Designing a nanobody against RuvA

The target is RuvA from Bacillota, a subunit of the complex that drives Holliday junction branch migration. The site is a largely hydrophobic patch of helices, edged by charged residues and a loop.

Target sequence: MYAYIRGKVVSRQTDFIILDNQGIGYKIQAAPALLERFPGRGEEAVIHTHFYVREDTQALFGFPSAEELNMFELLLTVSGIGPKVASAIVGAMSPSHFALAVITGDIKTLTGIRGIGRKGAERMILELRDKLKGTDVPAASAGGSFADAIGTGSQSEAINALMVLGYSGSEAAKAVTAVYTPECGLEDLIRQALRHLSR

Starting nanobody: EVQLQESGGGLVQAGGSLRLSCAASGSISGSILMGWYRQAPGKQREVVAVIILFTLELYVDSVKGRFTISRDNAKNTVYLQMNSLKPEDTAVYYCNVRLYPGGVTNEWGKGTLVTVSS

Here is the predicted structure of the unmutated complex.
């Protein structure tokens, strides 16, 4: 319904901001970290909004950028993620950092967010990677077109070897990337990546 | 359904620059993936540059530092700025956009030919 709201900042609280647009005060929910990025009281702001409507809830959620709004709306499509959790995720990490966590399968980074457990993070990664699937970008695993875009050769072979040994494509890709040097032979690369995975 | 049209290709000398455009028939502001791909004669189509989940930019190593992907949501257009072109960059260049919700993947267009002469 509302793509954005332009208005004067009347009030900034811990988890919402009020914009006055020509005599209408819009109460807009936002994560505390995002609220710090809006202008101060008396200044004009443009806030990107999502109008969330359910039987028992009507609220505007606000973001400093269209990219953060898009991230929020994408997160709402994930099973078990409501608007408060989605807003918290957007407040806790940049869209770029979030995208990297999804494509690499970085469960640990996602579980660092309040309200996200291991199973929730796993479900989030699985569902969002599925949405990245298309005829031209194989986003079903960390080793697909992203491996081709990032690196080739001995890294791909090491990743495949780790997958044969029972590691996921994302675990393998993260470990290989973490230890890779141009001087490594394939056997040494695999051995160092296995040590990385063992901690 | 969103349709894509590539343009901006041509013949250029090595070291030159081109800017490719991909005009979409509808909004791309909600795209979860947008990218440029290329296919040289007798080779498989490969990724060149992508924007993933709104902001993450990834480039194939051979073009990193020389090519820049960008977008203009107001014009529903994705760009590829290609600098310091090399003969090995010669290919037909294609764009792709994936939107959510409702996902819009069009057919690969005819693309735009880039020829880099030595």
């Amino acid at each position: 319904m509302y793509a954005y709201i332009r208005g004067k900042v009347v009030s900034r609280q811990t988890d919402f901001i009020i914009l006055d647009n020509q005599g209408i005060g819009y109460k807009i929910q936002a994560a505390p970290a995002l609220l710090e990025r809006f202008p101060g009281r008396g200044e004009e702001a443009v806030i990107h909004t999502h109008f969330y409507v359910r039987e028992d809830t009507q609220a505007l959620f606000g973001f400093p950028s269209a990219e953060e709004l898009n991230m929020f709306e994408l997160l709402l499509t994930v099973s078990g993620i409501g608007p408060k959790v989605a807003s918290a995720i957007v407040g806790a990490m940049s869209p770029s950092h979030f995208a990297l966590a999804v494509i690499t399968g970085d469960i640990k980074t996602l579980t660092g967010i309040r309200g996200i457990g291991r199973k929730g993070a796993e479900r989030m990664i699985l569902e969002l990677r599925d949405k990245l699937k298309g005829t031209d970008v194989p986003a079903a695993s960390a080793g697909g077109s992203f491996a081709d875009a990032i690196g080739t050769g001995s890294q791909s072979e090491a990743i495949n070897a780790l997958m044969v040994l029972g590691y996921s494509g994302s675990e393998a890709a993260k470990a290989v990337t973490a230890v890779y040097t141009p001087e490594c032979g394939l056997e040494d690369l695999i051995r160092q990546a296995l040590r990385h995975l063992s901690r | 359904e969103v349709q894509l049209q590539e343009s901006g290709g041509g013949l250029v000398q090595a070291g030159g620059s081109l800017r490719l455009s991909c005009a979409a028939s509808g909004s791309i502001s909600g795209s979860i993936l947008m990218g440029w791909y290329r296919q040289a004669p007798g080779k498989q189509r490969e990724v060149v540059a992508v924007i993933i989940l709104f902001t993450l930019e990834l480039y194939v190593d051979s073009v990193k530092g020389r090519f820049t992907i960008s977008r203009d949501n107001a014009k529903n257009t994705v760009y590829l700025q290609m600098n310091s072109l090399k003969p090995e960059d010669t290919a037909v260049y294609y764009c792709n956009v994936r939107l959510y919700p409702g996902g819009v993947t069009n057919e690969w267009g005819k693309g735009t030919l880039v020829t880099v002469s030595s």

Numbering runs sequentially along each chain, not by an antibody scheme. All structures and binding outcomes here are computed, not measured.

At the start, the binder's CDR2 residues I52, L53, F54 and L56 cover target L74, A99, L100, V102, I103 and L132. Binder I32 in CDR1 and Y100 in CDR3 both meet target L74 and K131. Each trial changes the best design so far and is judged against it.

1. What is the predicted binding outcome of L33->K/I52->M/F54->Y? No meaningful shift, so the starting design stays. In CDR1, K33 adds hydrogen bonds to the backbone of target L132 and V164. M52 keeps target I103 but trades L132 for V164, while Y54 keeps target N70 and leaves L74 for E67 and M71. The gains and losses may cancel.

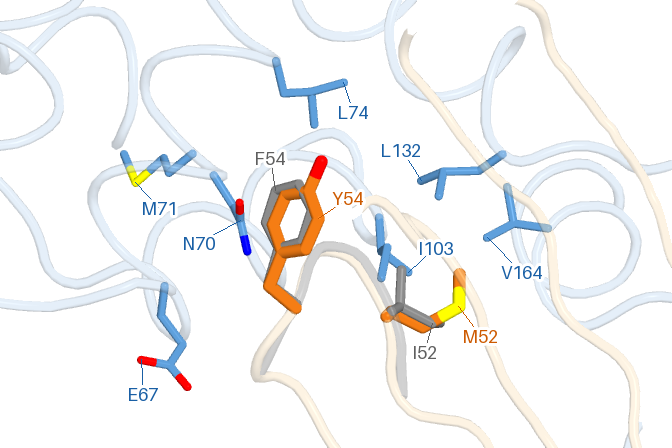
F54->Y and I52->M near target N70, L74, I103 and V164, with the old binder laid onto the new pose (old side chains gray, new ones orange, target residues blue). Here and below, any dashes link polar atoms that lie close in one sampled model; the discussion ignores those that don't recur across predictions.

2. If I introduce I32->K/N96->G/T105->I, does predicted binding go down? Yes, it drops, and the variant cannot be placed reliably. Neither CDR3 position has a steady contact beforehand, whereas I32 rests against target L74, K131 and L132. A charge among those leucines and beside a lysine is a plausible cause.

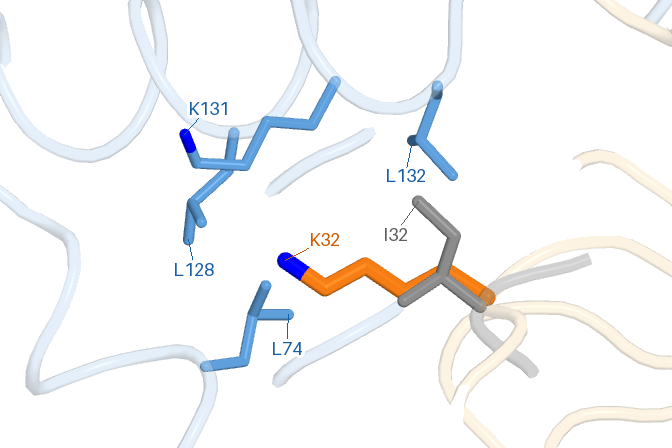
I32->K, laid onto the earlier pose, near target L74, K131 and L132.

3. Is the nanobody expected to be a worse binder after F54->L/N96->Y/Y100->R? Yes, it is predicted to bind worse, with no dependable pose. Two aromatic rings disappear: F54 from target N70 and L74, and Y100 from target L74, T77 and K131. Their broad faces may cover L74 better than the replacements can.

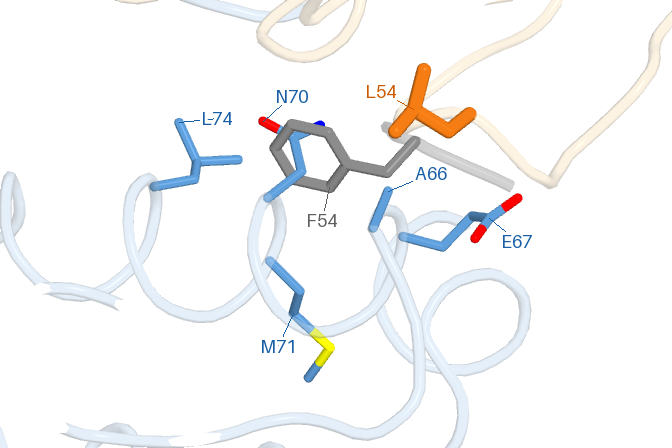
F54->L near target N70, M71 and L74.

4. With I52->E/N96->R, does the modelled binder become less sticky? Yes, less sticky, and its placement is uncertain. I52 normally lies against target I103 and L132, where burying a carboxylate would probably be costly. The change at binder N96, which has no steady contact to lose, may also contribute.

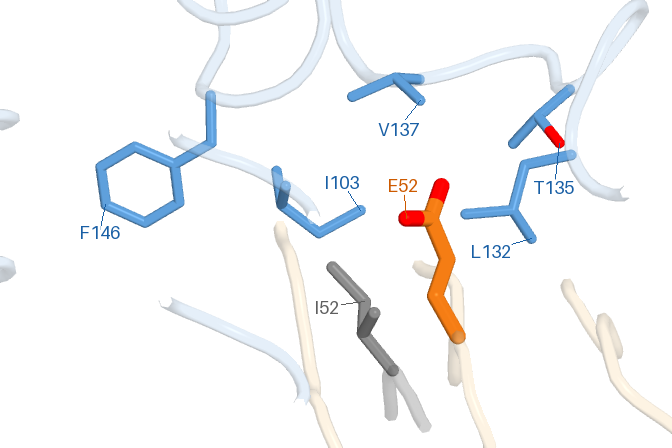
I52->E near target I103, L132 and V137.

5. What does I32->L/F54->R/L58->R do to predicted binding? It reduces it, leaving no trustworthy pose. The changes reshape the side chain facing target L74, K131 and L132, replace the ring on target L74 with a charge, and add another charge where binder L58 grazes target I103. Arginine seems poorly matched to these nonpolar neighbors.

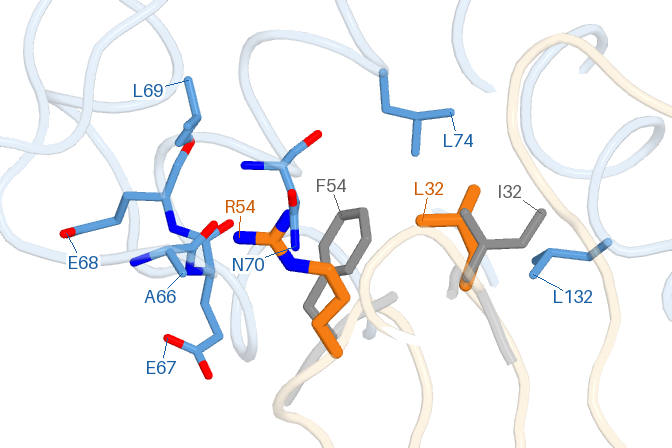
F54->R and I32->L, laid onto the earlier pose, near target N70, L74 and L132.

6. So if I introduce L53->H/T105->F, does computed binding fall? Yes, it falls, and no convincing complex emerges. L53 sits among target A99, V102 and L132, a hydrophobic cluster that probably suits a polar ring less well. Binder T105 has no steady contact beforehand, so its share is unclear.

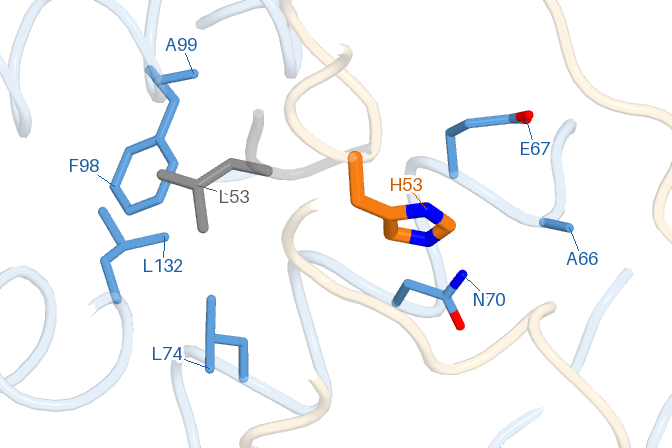
L53->H, laid onto the earlier pose, near target F98, A99 and L132.

7. Is the binder worse after S29->R/L33->Y than the best design so far? No, it is predicted to bind far better, and both CDR1 changes are kept. Where S29 only brushes target N70, R29 forms a salt bridge with target E73. L33 has no steady partner, but Y33 lies against target T135 and D136 and hydrogen-bonds to the D136 backbone. The pose shifts, bringing binder framework residues Y37 and V47 onto the same loop. The gain plausibly comes from holding both the acidic helix residue and the loop.

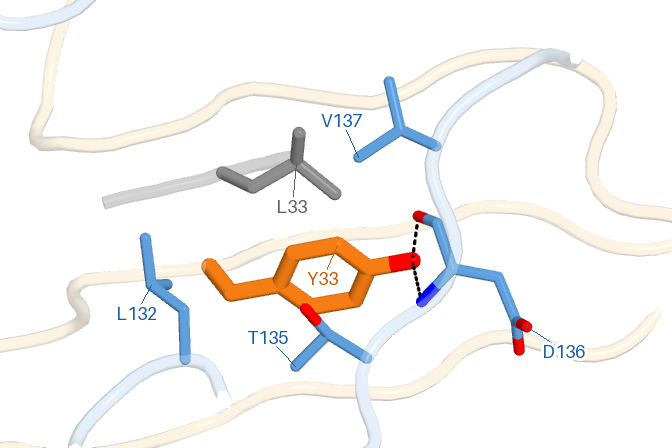
L33->Y near target L132, T135, D136 and V137.

8. Is the R29->S/V50->F variant predicted to be less sticky? Yes, much less. Serine cannot keep the salt bridge to target E73, and F50 in CDR2 loses valine's contact with target P138. The pose shifts and binder Y33 lets go of target D136. The larger ring may fit poorly beside the loop, though either change could drive the loss.

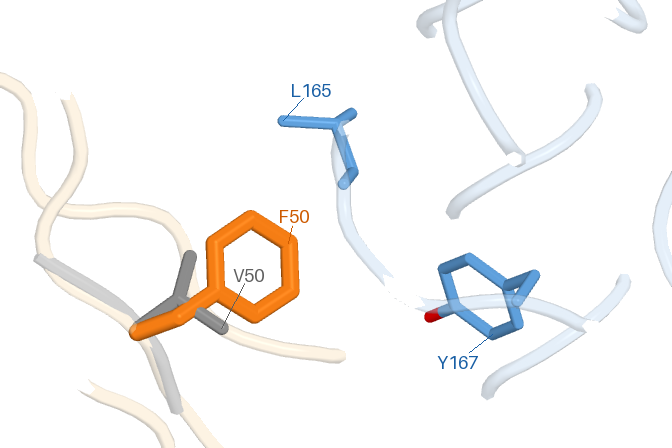
V50->F near target L165 and Y167, with the old binder laid onto the new pose.

9. What is the expected effect of L53->V/T55->Y on binding? A large reduction. The shorter V53 touches target F98 and A99 but no longer reaches V102 or L132. Y55 stays against target E67 and P95, exchanging threonine's hydrogen bonds with target S96 for one to the E67 backbone. Underfilling the hydrophobic cluster is a likely contributor.

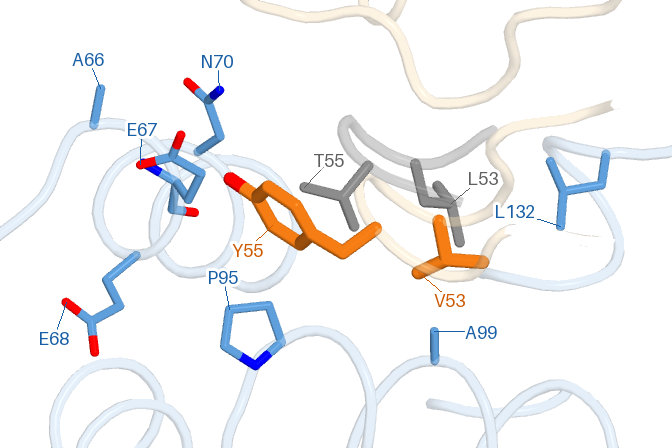
T55->Y and L53->V near target E67, P95, A99 and L132.

10. If I make L56->R/L58->V, does modelled binding go down? Yes, it drops sharply. L56 rests on target A99 and L100, which R56 only skims. V58 keeps target P138 while trading S141 for V137, and binder T55 loses a hydrogen bond to target S96. A charged group is probably a poor cover for this nonpolar stretch of helix.

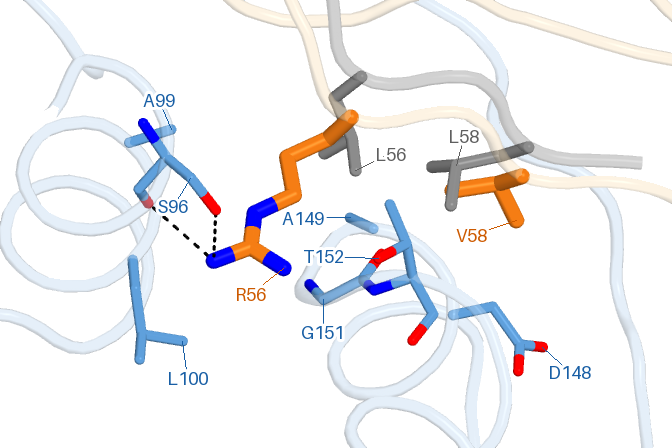
L56->R and L58->V near target S96, A99 and L100.

11. Does G30->R/L56->I make a worse binder? No, predicted binding improves, and both changes carry forward. Position 30 in CDR1 has no steady contact before or after. I56 keeps target A99 and swaps L100 for I103, which binder L53 now also reaches, although binder F54 and T55 give up some contacts. Closer packing around I103 may explain the gain, but an indirect effect of R30 remains possible.

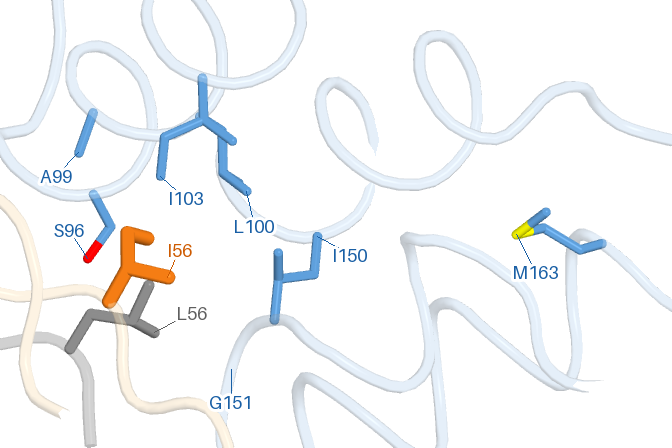
L56->I near target A99, L100 and I103.

12. With L53->I/E57->I, does the binder become less sticky? No, it is predicted to be about equally sticky, and neither change is kept. I53 holds target A99, V102 and L132, exchanging I103 for F98. Position 57 loses its backbone hydrogen bond to target G151. Isoleucine, as large and nonpolar as leucine, appears acceptable in the cluster.

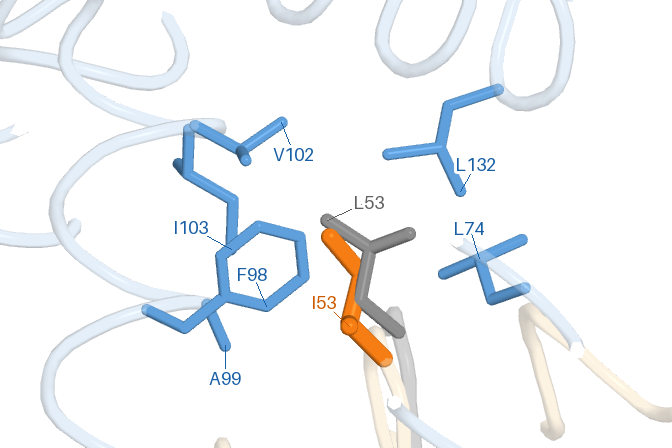
L53->I near target F98, A99, V102 and L132.

13. What is the computed binding outcome of I32->M/L53->N/E57->R? A large reduction, with no reliable pose. Polar asparagine replaces the leucine that meets target A99, V102, I103 and L132, a likely mismatch. Binder I32's packing and E57's backbone bond to target G151 are also at stake, so the causes cannot be separated.

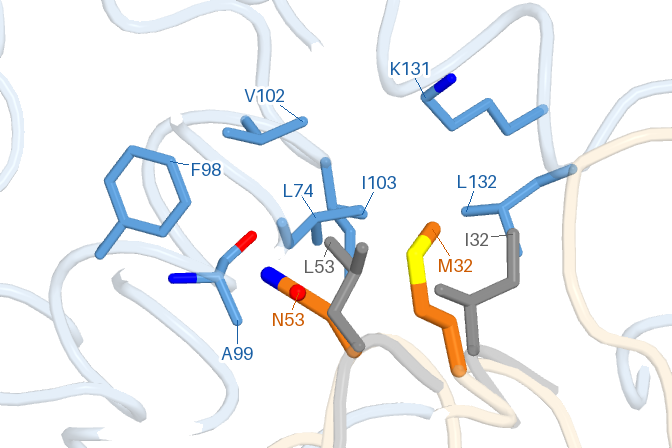
L53->N and I32->M, laid onto the earlier pose, near target L74, V102 and L132.

14. So if I introduce L53->I/F54->Y/R98->Y, does predicted binding decline? Yes, steeply. In CDR3, Y98 still touches target T135 but loses arginine's hydrogen bonds to the backbone of target K131 and K133. In the shifted pose, I53 loses target I103 and L132, while Y54 keeps target N70 and L74. Because I53 and Y54 each appear in an earlier neutral variant, suspicion falls on R98->Y, though it is not tested alone.

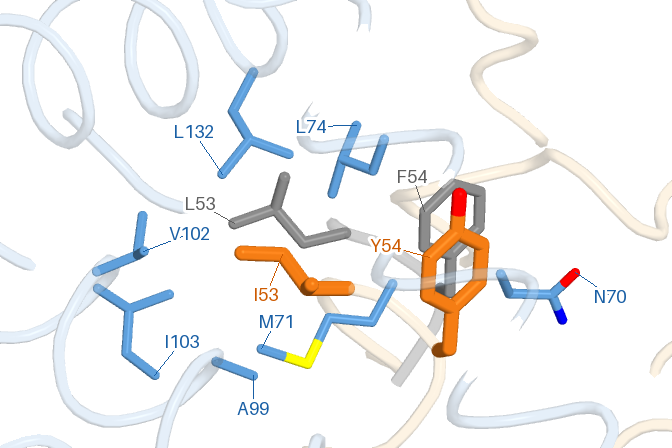
L53->I and F54->Y near target N70, L74, A99 and V102.

15. Is the binder worse after I52->L/L53->T/L58->S? Yes, it is expected to bind far worse, and its position is unresolved. Threonine and serine are smaller and more polar than the leucines they replace, L53 in the hydrophobic cluster and L58 against target P138, A149 and I150. With binder I52 also reshaped beside target L132, CDR2 probably loses too much nonpolar fit.

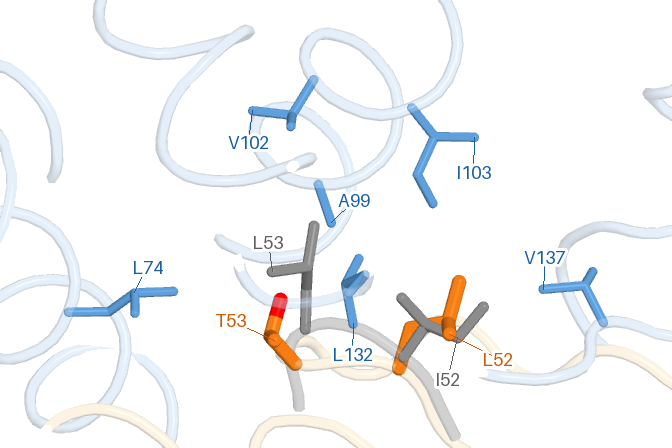
L53->T and I52->L, laid onto the earlier pose, near target V102, I103 and L132.

16. Does R29->S/Y33->L leave the modelled binder less sticky? Yes, far less. The salt bridge to target E73 gives way to a backbone hydrogen bond with target N70, and L33 merely grazes target L132 and V137. As the pose shifts, binder Y37 loses its bond to target D136 and binder V50 leaves target P138. This reversal supports trial 7 without separating the pair.

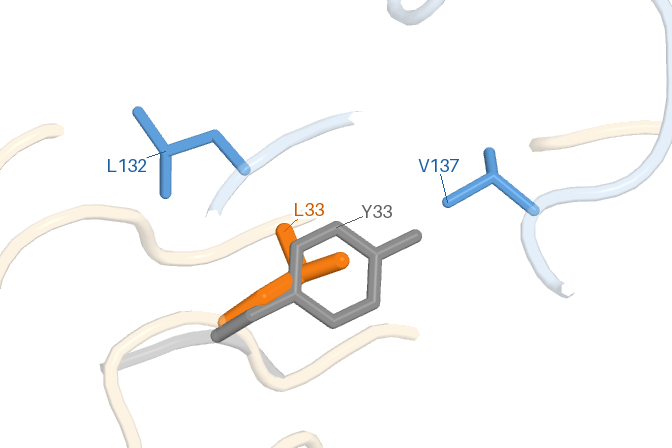
Y33->L near target L132 and V137, with the old binder laid onto the new pose.

17. What is the predicted result of S31->G/L53->I/Y59->F? An improvement, and all three changes are kept. Position 31 still has no steady contact, I53 meets the same target residues as L53, and F59 in CDR2 gives up target T152 and only brushes P138. Elsewhere, binder Y33 gains target L132, binder I52 gains target F146, and framework K64 bonds to the backbone of target Y180. Contacts at the changed positions do not explain the gain, which may be indirect.

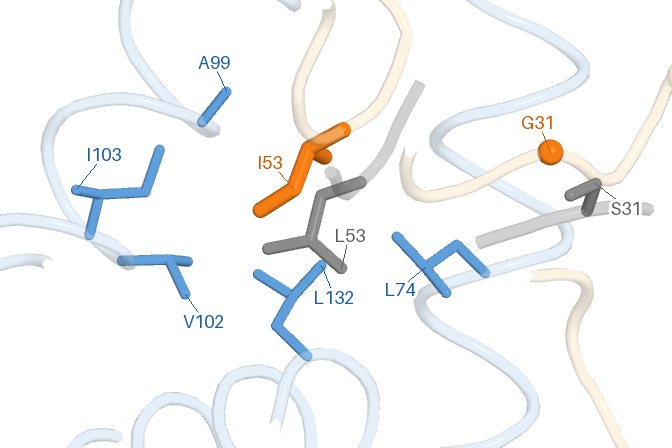
L53->I and S31->G with target A99, V102, I103 and L132.

18. If I introduce Y33->R/I53->L, does computed binding go down? Yes, by a wide margin. R33 forms a salt bridge with target D136 and bonds to the backbone of target L132 and V164, yet the pose shifts and binder Y37 and V47 both leave D136. L53 loses target I103. Since leucine serves well there in earlier designs, losing Y33 is the likelier cause: a new salt bridge may not repay disrupted packing along the loop.

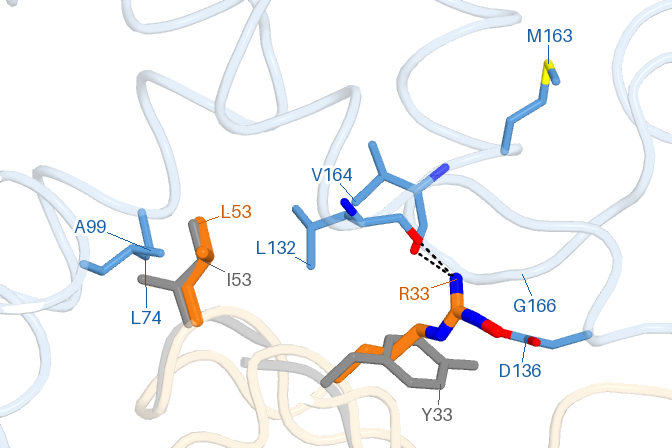
Y33->R and I53->L near target A99, L132, D136 and V164, with the old binder laid onto the new pose.

The best design overall comes from trial 17. It carries S29->R/G30->R/S31->G/L33->Y/L53->I/L56->I/Y59->F, has a confidently modelled interface, and is predicted to bind far better than the start.

Final nanobody: EVQLQESGGGLVQAGGSLRLSCAASGSIRRGIYMGWYRQAPGKQREVVAVIIIFTIELFVDSVKGRFTISRDNAKNTVYLQMNSLKPEDTAVYYCNVRLYPGGVTNEWGKGTLVTVSS

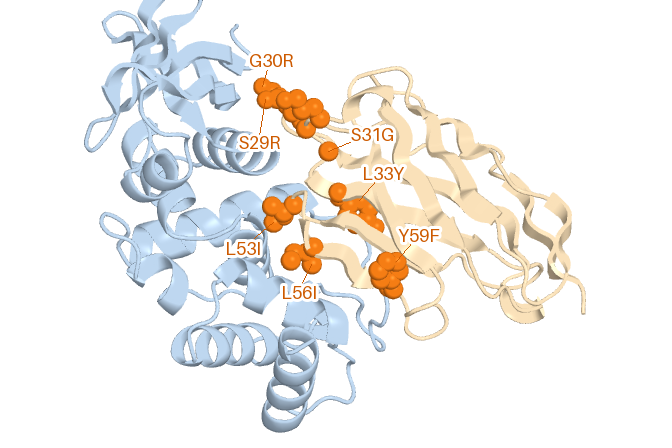
The final complex, with the target pale blue, the binder pale orange and side chains that differ from the start as orange spheres.

The predictions favor a hydrophobic CDR2 over target A99, L100, V102, I103 and L132: isoleucine at binder positions 52 and 56, and leucine or isoleucine at 53. Around target L74 they favor keeping binder I32 and the aromatic F54 and Y100. At the edges they favor the binder pair R29 and Y33, with arginine meeting target E73 and tyrosine lying on target T135 and D136. Binder Y37, V47, V50 and L58 extend the hold along that loop, while R98 donates hydrogen bonds to the backbone of target K131 and K133.

The predictions disfavor variants with a charge at binder position 32, 52, 54 or 56, a smaller or polar residue at 53, a bulky ring at 50, or the loss of R29, Y33 or R98. Every trial combines changes, so each of these single-position preferences is an inference.